Student: The target is bacterial large ribosomal subunit protein bL9: MNVILTQDVYKLGSLGDEVNVKPGYARNFLIPQGKAVPMTRGNQKMVEHHRAILAKKRALAIDESKALEAKLEALELLFKVKAGESGKLFGSVTLKQIADEVHAQGIEVDRRLFALAAPIKSLGTHLVTVKLHTEVYAELKIKVAAEEIIKDAKAKALEAGLDYEEEPEAPKAKPRREETPEEEA

The starting minibinder is: SGEEYAKRYEIALLAFLFRFKKFTRQYLRYLRRYRGDRYAQRAYRRWYERQMRKLRRVFRRMLRQ

All structures and binding outcomes here are predictions, with no experiments behind them.

If we introduce R42P, should we expect the binder to improve?

Tutor: No, expect a decline. Binder Arg42 has no steady target contact, yet the variant cannot be placed reliably on the target. Proline may disrupt helix 2. The starting design remains the baseline, which changes only when a variant beats it.

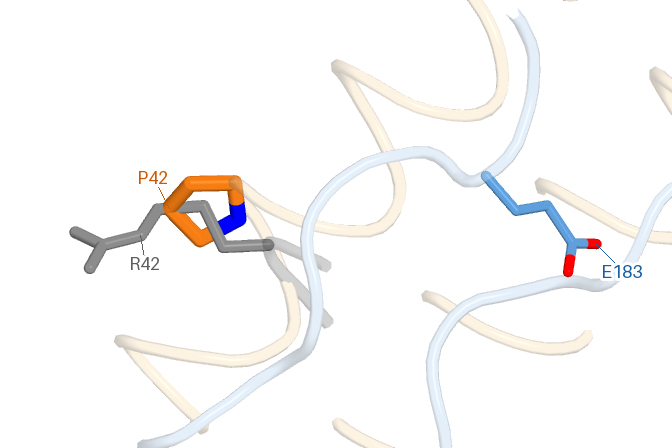
R42P with target Glu183, showing the old side chain in gray, the new in orange and target residues in blue. These views use one predicted model apiece and draw its polar contacts as dashes; a bond that most other predictions lack is treated as absent in the text.

Student: What happens to binding with W47Y?

Tutor: It probably deteriorates. Binder Trp47, on helix 2, rests against target Ala170 and Pro171 and hydrogen-bonds to the Glu169 backbone. The variant's placement is uncertain, but tyrosine's smaller ring may not manage both jobs.

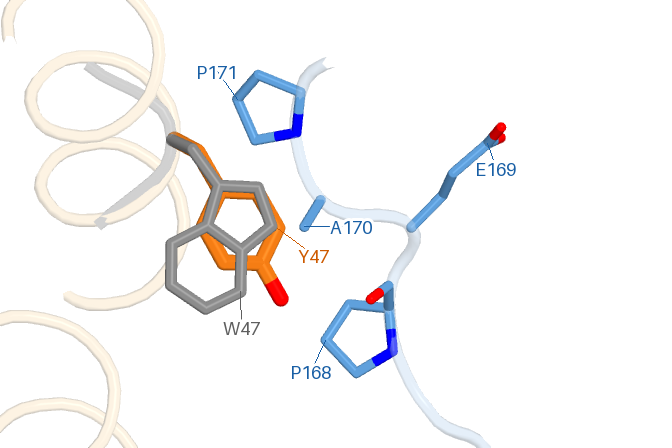
W47Y overlaid on the baseline pose, with target Pro168 through Pro171.

Student: How do K21Y and M62Y affect binding strength?

Tutor: Predicted strength decreases. Binder Lys21, on helix 1, forms a salt bridge with target Glu101, while Met62, on helix 2, lies against target Lys156 and Ala157. No dependable complex emerges, and neither tyrosine can be blamed alone.

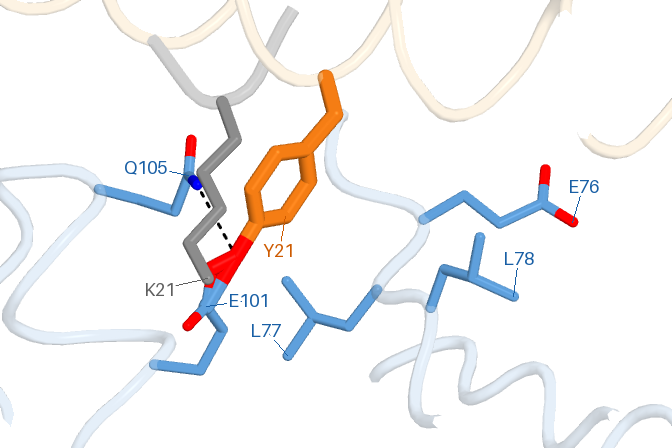
K21Y with target Leu78, Glu101 and Gln105.

Student: Does K22E raise, lower or preserve binding?

Tutor: It is predicted to lower it. Binder Lys22, on helix 1, pairs with target Glu167. The new contacts are unresolved, but this acidic stretch would plausibly repel glutamate.

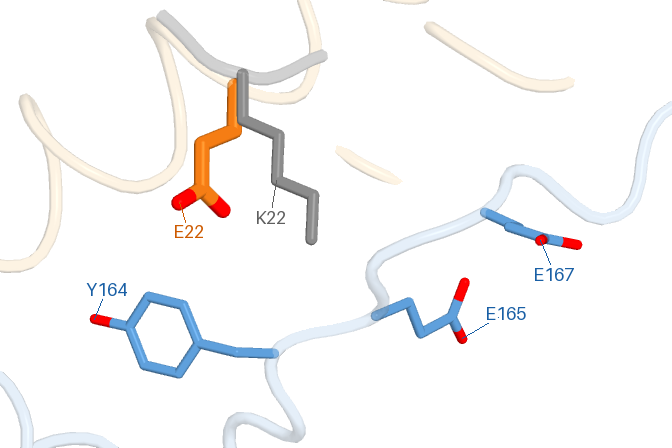
K22E with target Tyr164, Glu165 and Glu167.

Student: Should we expect L17N to help?

Tutor: No, expect weaker binding, with no clear docking position. Binder Leu17, on helix 1, sits against target Glu76 and Leu78. Polar asparagine probably makes a poor partner for the target's leucine.

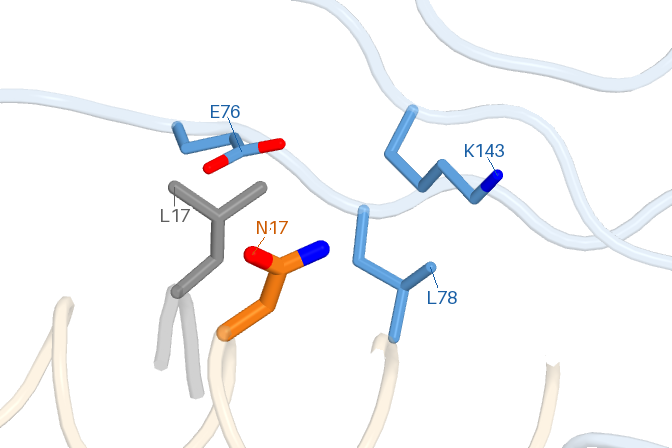
L17N with target Glu76, Leu78 and Lys143.

Student: What happens when the binder carries E10W and A43S?

Tutor: Binding probably worsens. Binder Glu10, on helix 1, forms a salt bridge with target Lys143, and Ala43, on helix 2, touches target Pro171. The new arrangement is unclear. Losing the charge or adding a hydroxyl beside proline could each be costly.

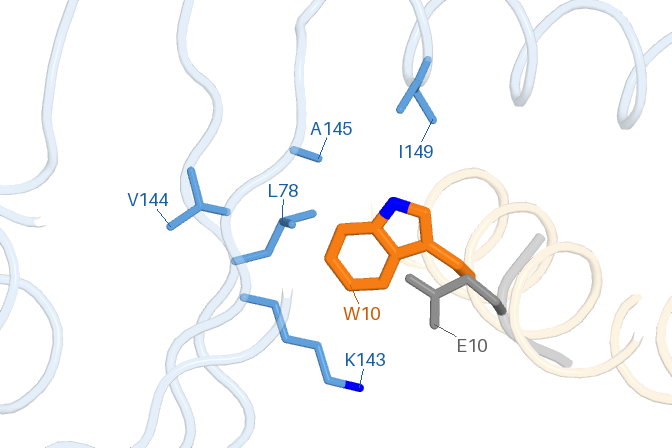
E10W with target Leu78, Lys143 and Ile149.

Student: What is the impact of K21N with R46Y?

Tutor: Predicted strength is about the same, so neither is kept. Binder Asn21 gives up the bridge to target Glu101 and only grazes target Glu76 through Leu78 and Gln105. Position 46, on helix 2, goes from brushing target Glu182 to no lasting contact. Other contacts shift both ways, but the bridge appears dispensable.

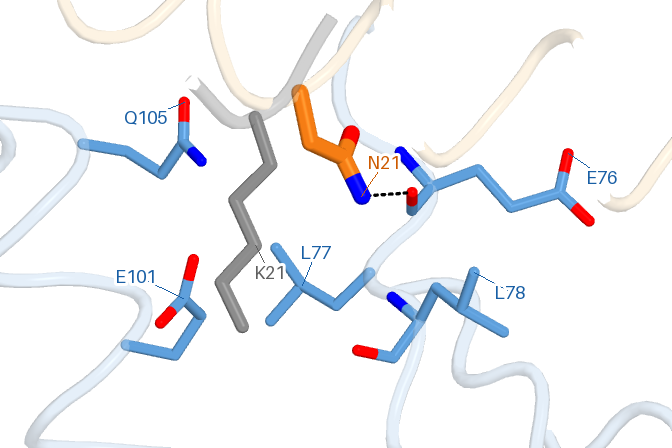
K21N with target Glu76, Leu78, Glu101 and Gln105.

Student: Do I11Y and R61F raise, lower or preserve binding?

Tutor: They likely lower it, leaving no convincing pose. Binder Ile11, on helix 1, nestles among target Ile149, Ala153 and Lys156, where tyrosine may be too bulky. Binder Arg61, on helix 2, hydrogen-bonds to the target's Ala160 backbone, which a phenylalanine side chain cannot do. Either could matter.

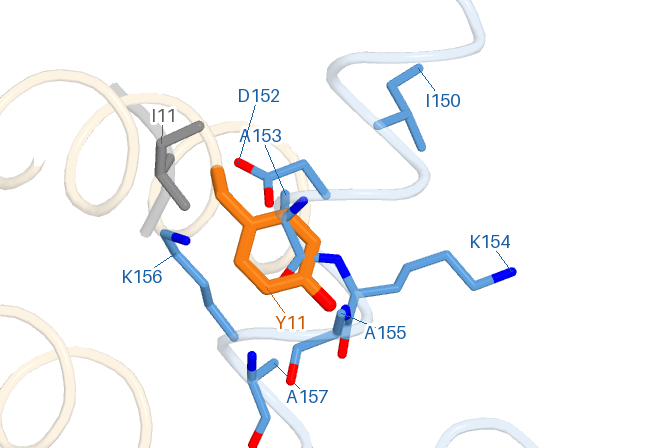
I11Y overlaid on the baseline pose, with target Ala153 and Lys156.

Student: Would E10D improve the binder?

Tutor: No, a decline is expected. Aspartate keeps the charge but is shorter, so it may struggle to reach target Lys143. Without a trustworthy pose, that remains an inference.

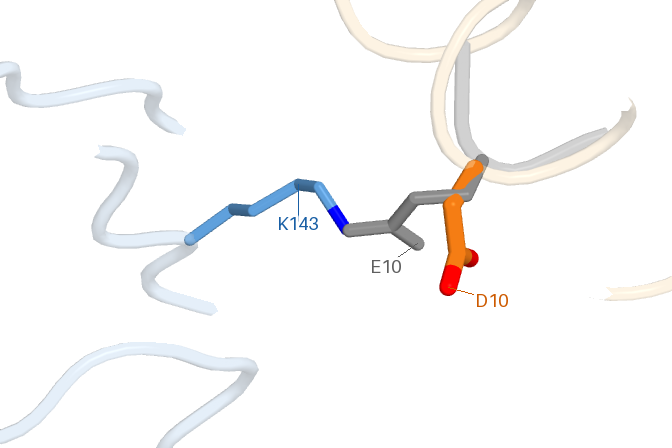
E10D with target Lys143.

Student: What happens with A15F?

Tutor: Binding probably weakens, and the binder finds no definite position. Its Ala15, on helix 1, tucks against target Ala153 and makes a backbone hydrogen bond to target Tyr164. There may be no room for a ring.

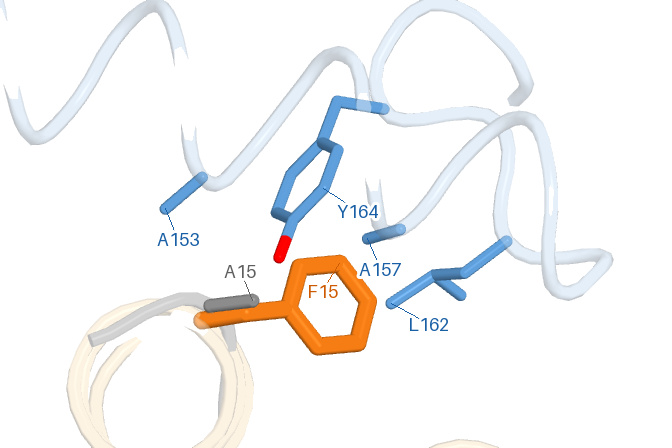
A15F overlaid on the baseline pose, with target Ala153 and Tyr164.

Student: How does L28Y affect binding strength?

Tutor: Predicted strength increases greatly, making this the new baseline. On helix 1, Leu28 touches target Gln105, whereas Tyr28 also covers target Gly106. Glycine leaves backbone exposed, which may suit a flat ring. Binder Leu17 gains contact with target Lys143, and binder Phe20 with target Leu75. Binder Lys21 trades its salt bridge for a backbone hydrogen bond to target Gln105.

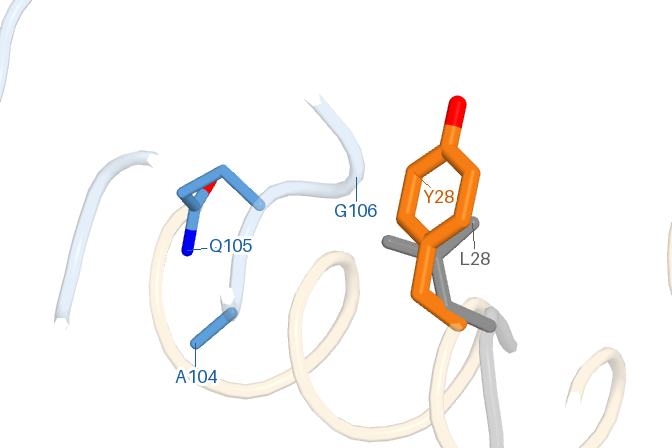
L28Y with target Ala104, Gln105 and Gly106.

Student: Do A15L and R19E raise, lower or preserve binding?

Tutor: They lower predicted binding sharply, with no reliable pose. Binder Arg19, on helix 1, lies against target Leu162 and Tyr164 and hydrogen-bonds to the Asp163 backbone. Glutamate may be repelled there, and binder Leu15 may crowd target Ala153. This trial cannot separate the two.

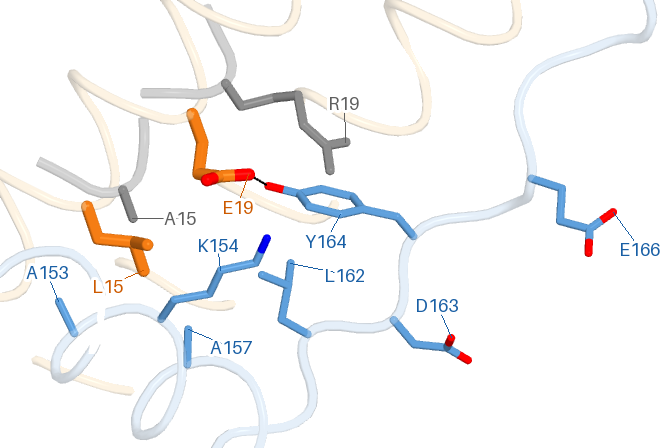
R19E and A15L with target Ala153, Leu162, Asp163 and Tyr164.

Student: Should we expect improvement from L17A and Y44V?

Tutor: No, expect a steep decline. Binder Leu17 contacts target Glu76, Leu78 and Lys143. Binder Tyr44, on helix 2, rests on target Pro171 and hydrogen-bonds to its backbone. The variant's contacts are uncertain, but both smaller side chains probably leave gaps.

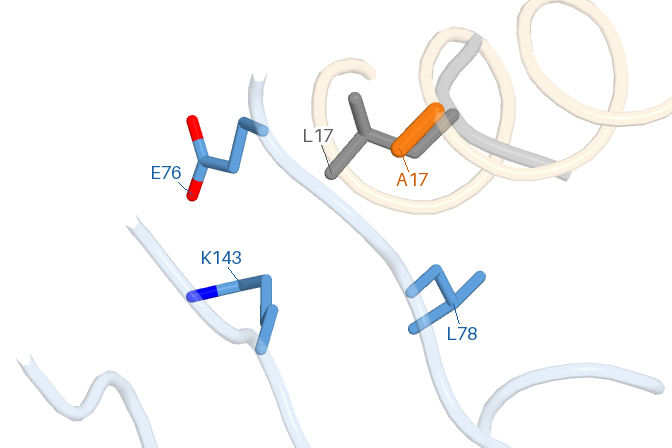
L17A overlaid on the baseline pose, with target Glu76, Leu78 and Lys143.

Student: What happens with V58S and M62T?

Tutor: Binding probably deteriorates badly. On helix 2, Val58 meets target Ala160 and Leu162, and Met62 meets target Lys156 and Ala157. No clear complex emerges, perhaps because smaller, polar residues cover this largely nonpolar patch poorly.

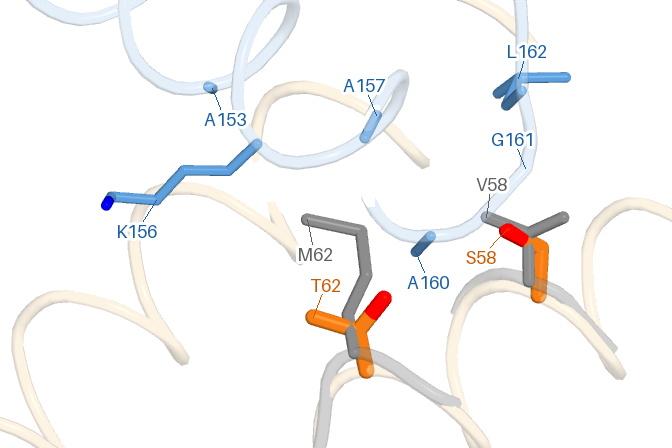
M62T and V58S overlaid on the baseline pose, with target Lys156, Ala157, Ala160 and Leu162.

Student: What is the impact of A15F now that the baseline carries Tyr28?

Tutor: Predicted strength falls steeply, again without a dependable pose. Binder Tyr28 apparently cannot offset the likely crowding at target Ala153.

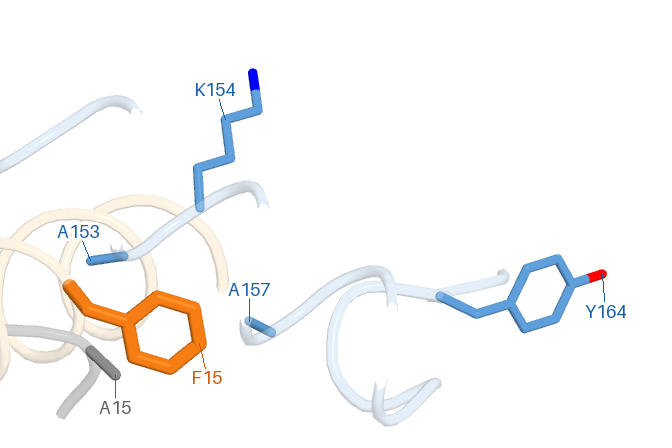
A15F with target Ala153, Lys154, Ala157 and Tyr164.

Student: Does F20R raise, lower or preserve binding?

Tutor: It is predicted to raise it, and joins the baseline. On helix 1, Phe20 leans on target Leu75, whereas Arg20 hydrogen-bonds to the target's Glu76 backbone. A long, positive donor plausibly suits this acidic edge. Binder Tyr30 and Tyr44 gain contact with target Pro168, while target Tyr164 exchanges binder Ala15 and Phe18 for Phe23.

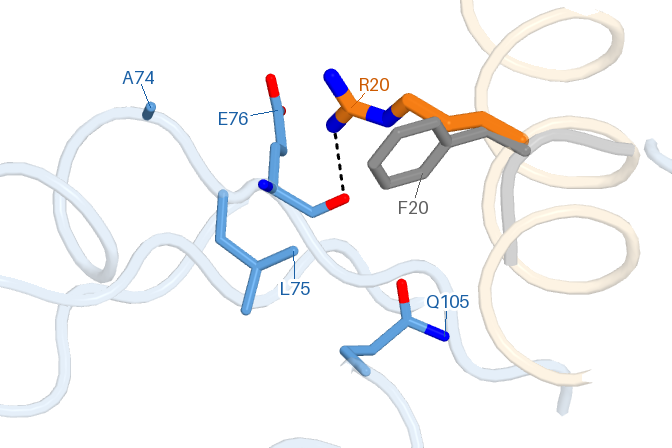
F20R with target Leu75 and Glu76.

Student: Would R25K with D37Y improve the binder?

Tutor: No, expect a large decline and an uncertain placement. Binder Arg25, on helix 1, forms a salt bridge with target Glu101, whose geometry lysine may not reproduce. Binder Asp37 has no steady target contact, but could help shape the loop it occupies. The contacts cannot settle which edit matters.

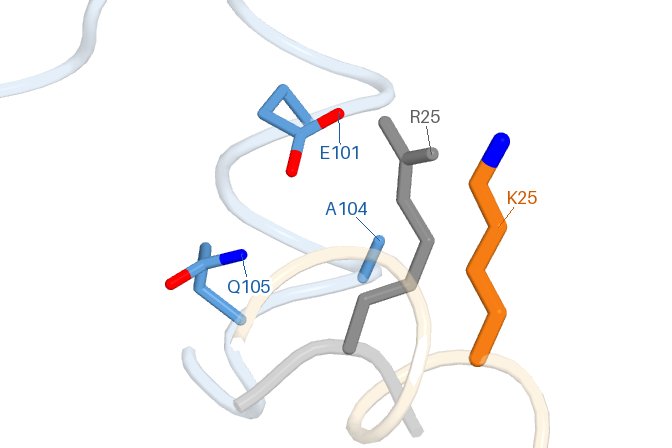
R25K overlaid on the baseline pose, with target Glu101, Ala104 and Gln105.

Student: What happens when the binder carries L13K and R19F?

Tutor: Binding probably improves, and both helix 1 edits are kept. Leu13 touches target Lys143, whereas Lys13 forms a salt bridge with target Glu76. Binder Arg19 touches and hydrogen-bonds to target Tyr164, while Phe19 gives up that bond but spreads across target Lys154, Leu162 and Tyr164. Binder Lys22 and Arg32 also gain salt bridges to target Glu166 and Glu108, respectively. Charge pairing and nonpolar burial may both contribute, so neither edit earns sole credit.

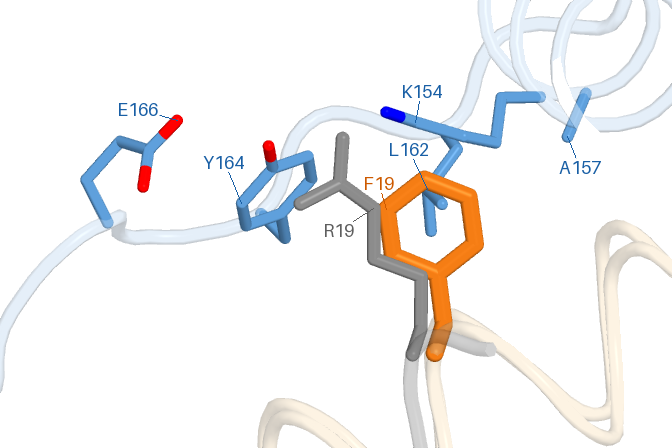
R19F with target Lys154, Leu162 and Tyr164.

Student: Where does that leave the design?

Tutor: The best overall carries L13K, R19F, F20R and L28Y. It has a confidently modelled interface and is predicted to bind far better than the start.

Its sequence is: SGEEYAKRYEIAKLAFLFFRKKFTRQYYRYLRRYRGDRYAQRAYRRWYERQMRKLRRVFRRMLRQ

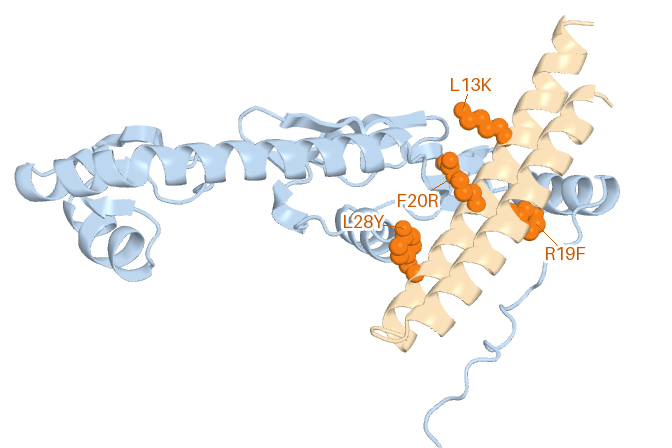
The final complex, with the target pale blue, the binder pale orange and side chains that differ from the start as orange spheres.

Student: What does this target want from a binder?

Tutor: The predictions favor a nonpolar core. Binder Ile11, Leu14 and Leu17 cover the surface around target Leu78 and Ile149, with small Ala15 against target Ala153. Binder Phe19, Val58 and Met62 cover the target patch from Lys154 to Tyr164. Aromatic rings are favored at binder position 28, over target Gln105 and Gly106, and at binder positions 44 and 47, along the target's proline-rich tail.

Around this core, they favor positive side chains at binder positions 13, 20, 22, 25 and 32, facing target glutamates, and binder Glu10 reaching target Lys143. They argue against bulk at binder position 15, negative charge facing the acidic tail, small or polar replacements for the larger core residues, and proline within helix 2. Even conservative edits such as E10D and W47Y can weaken predicted binding.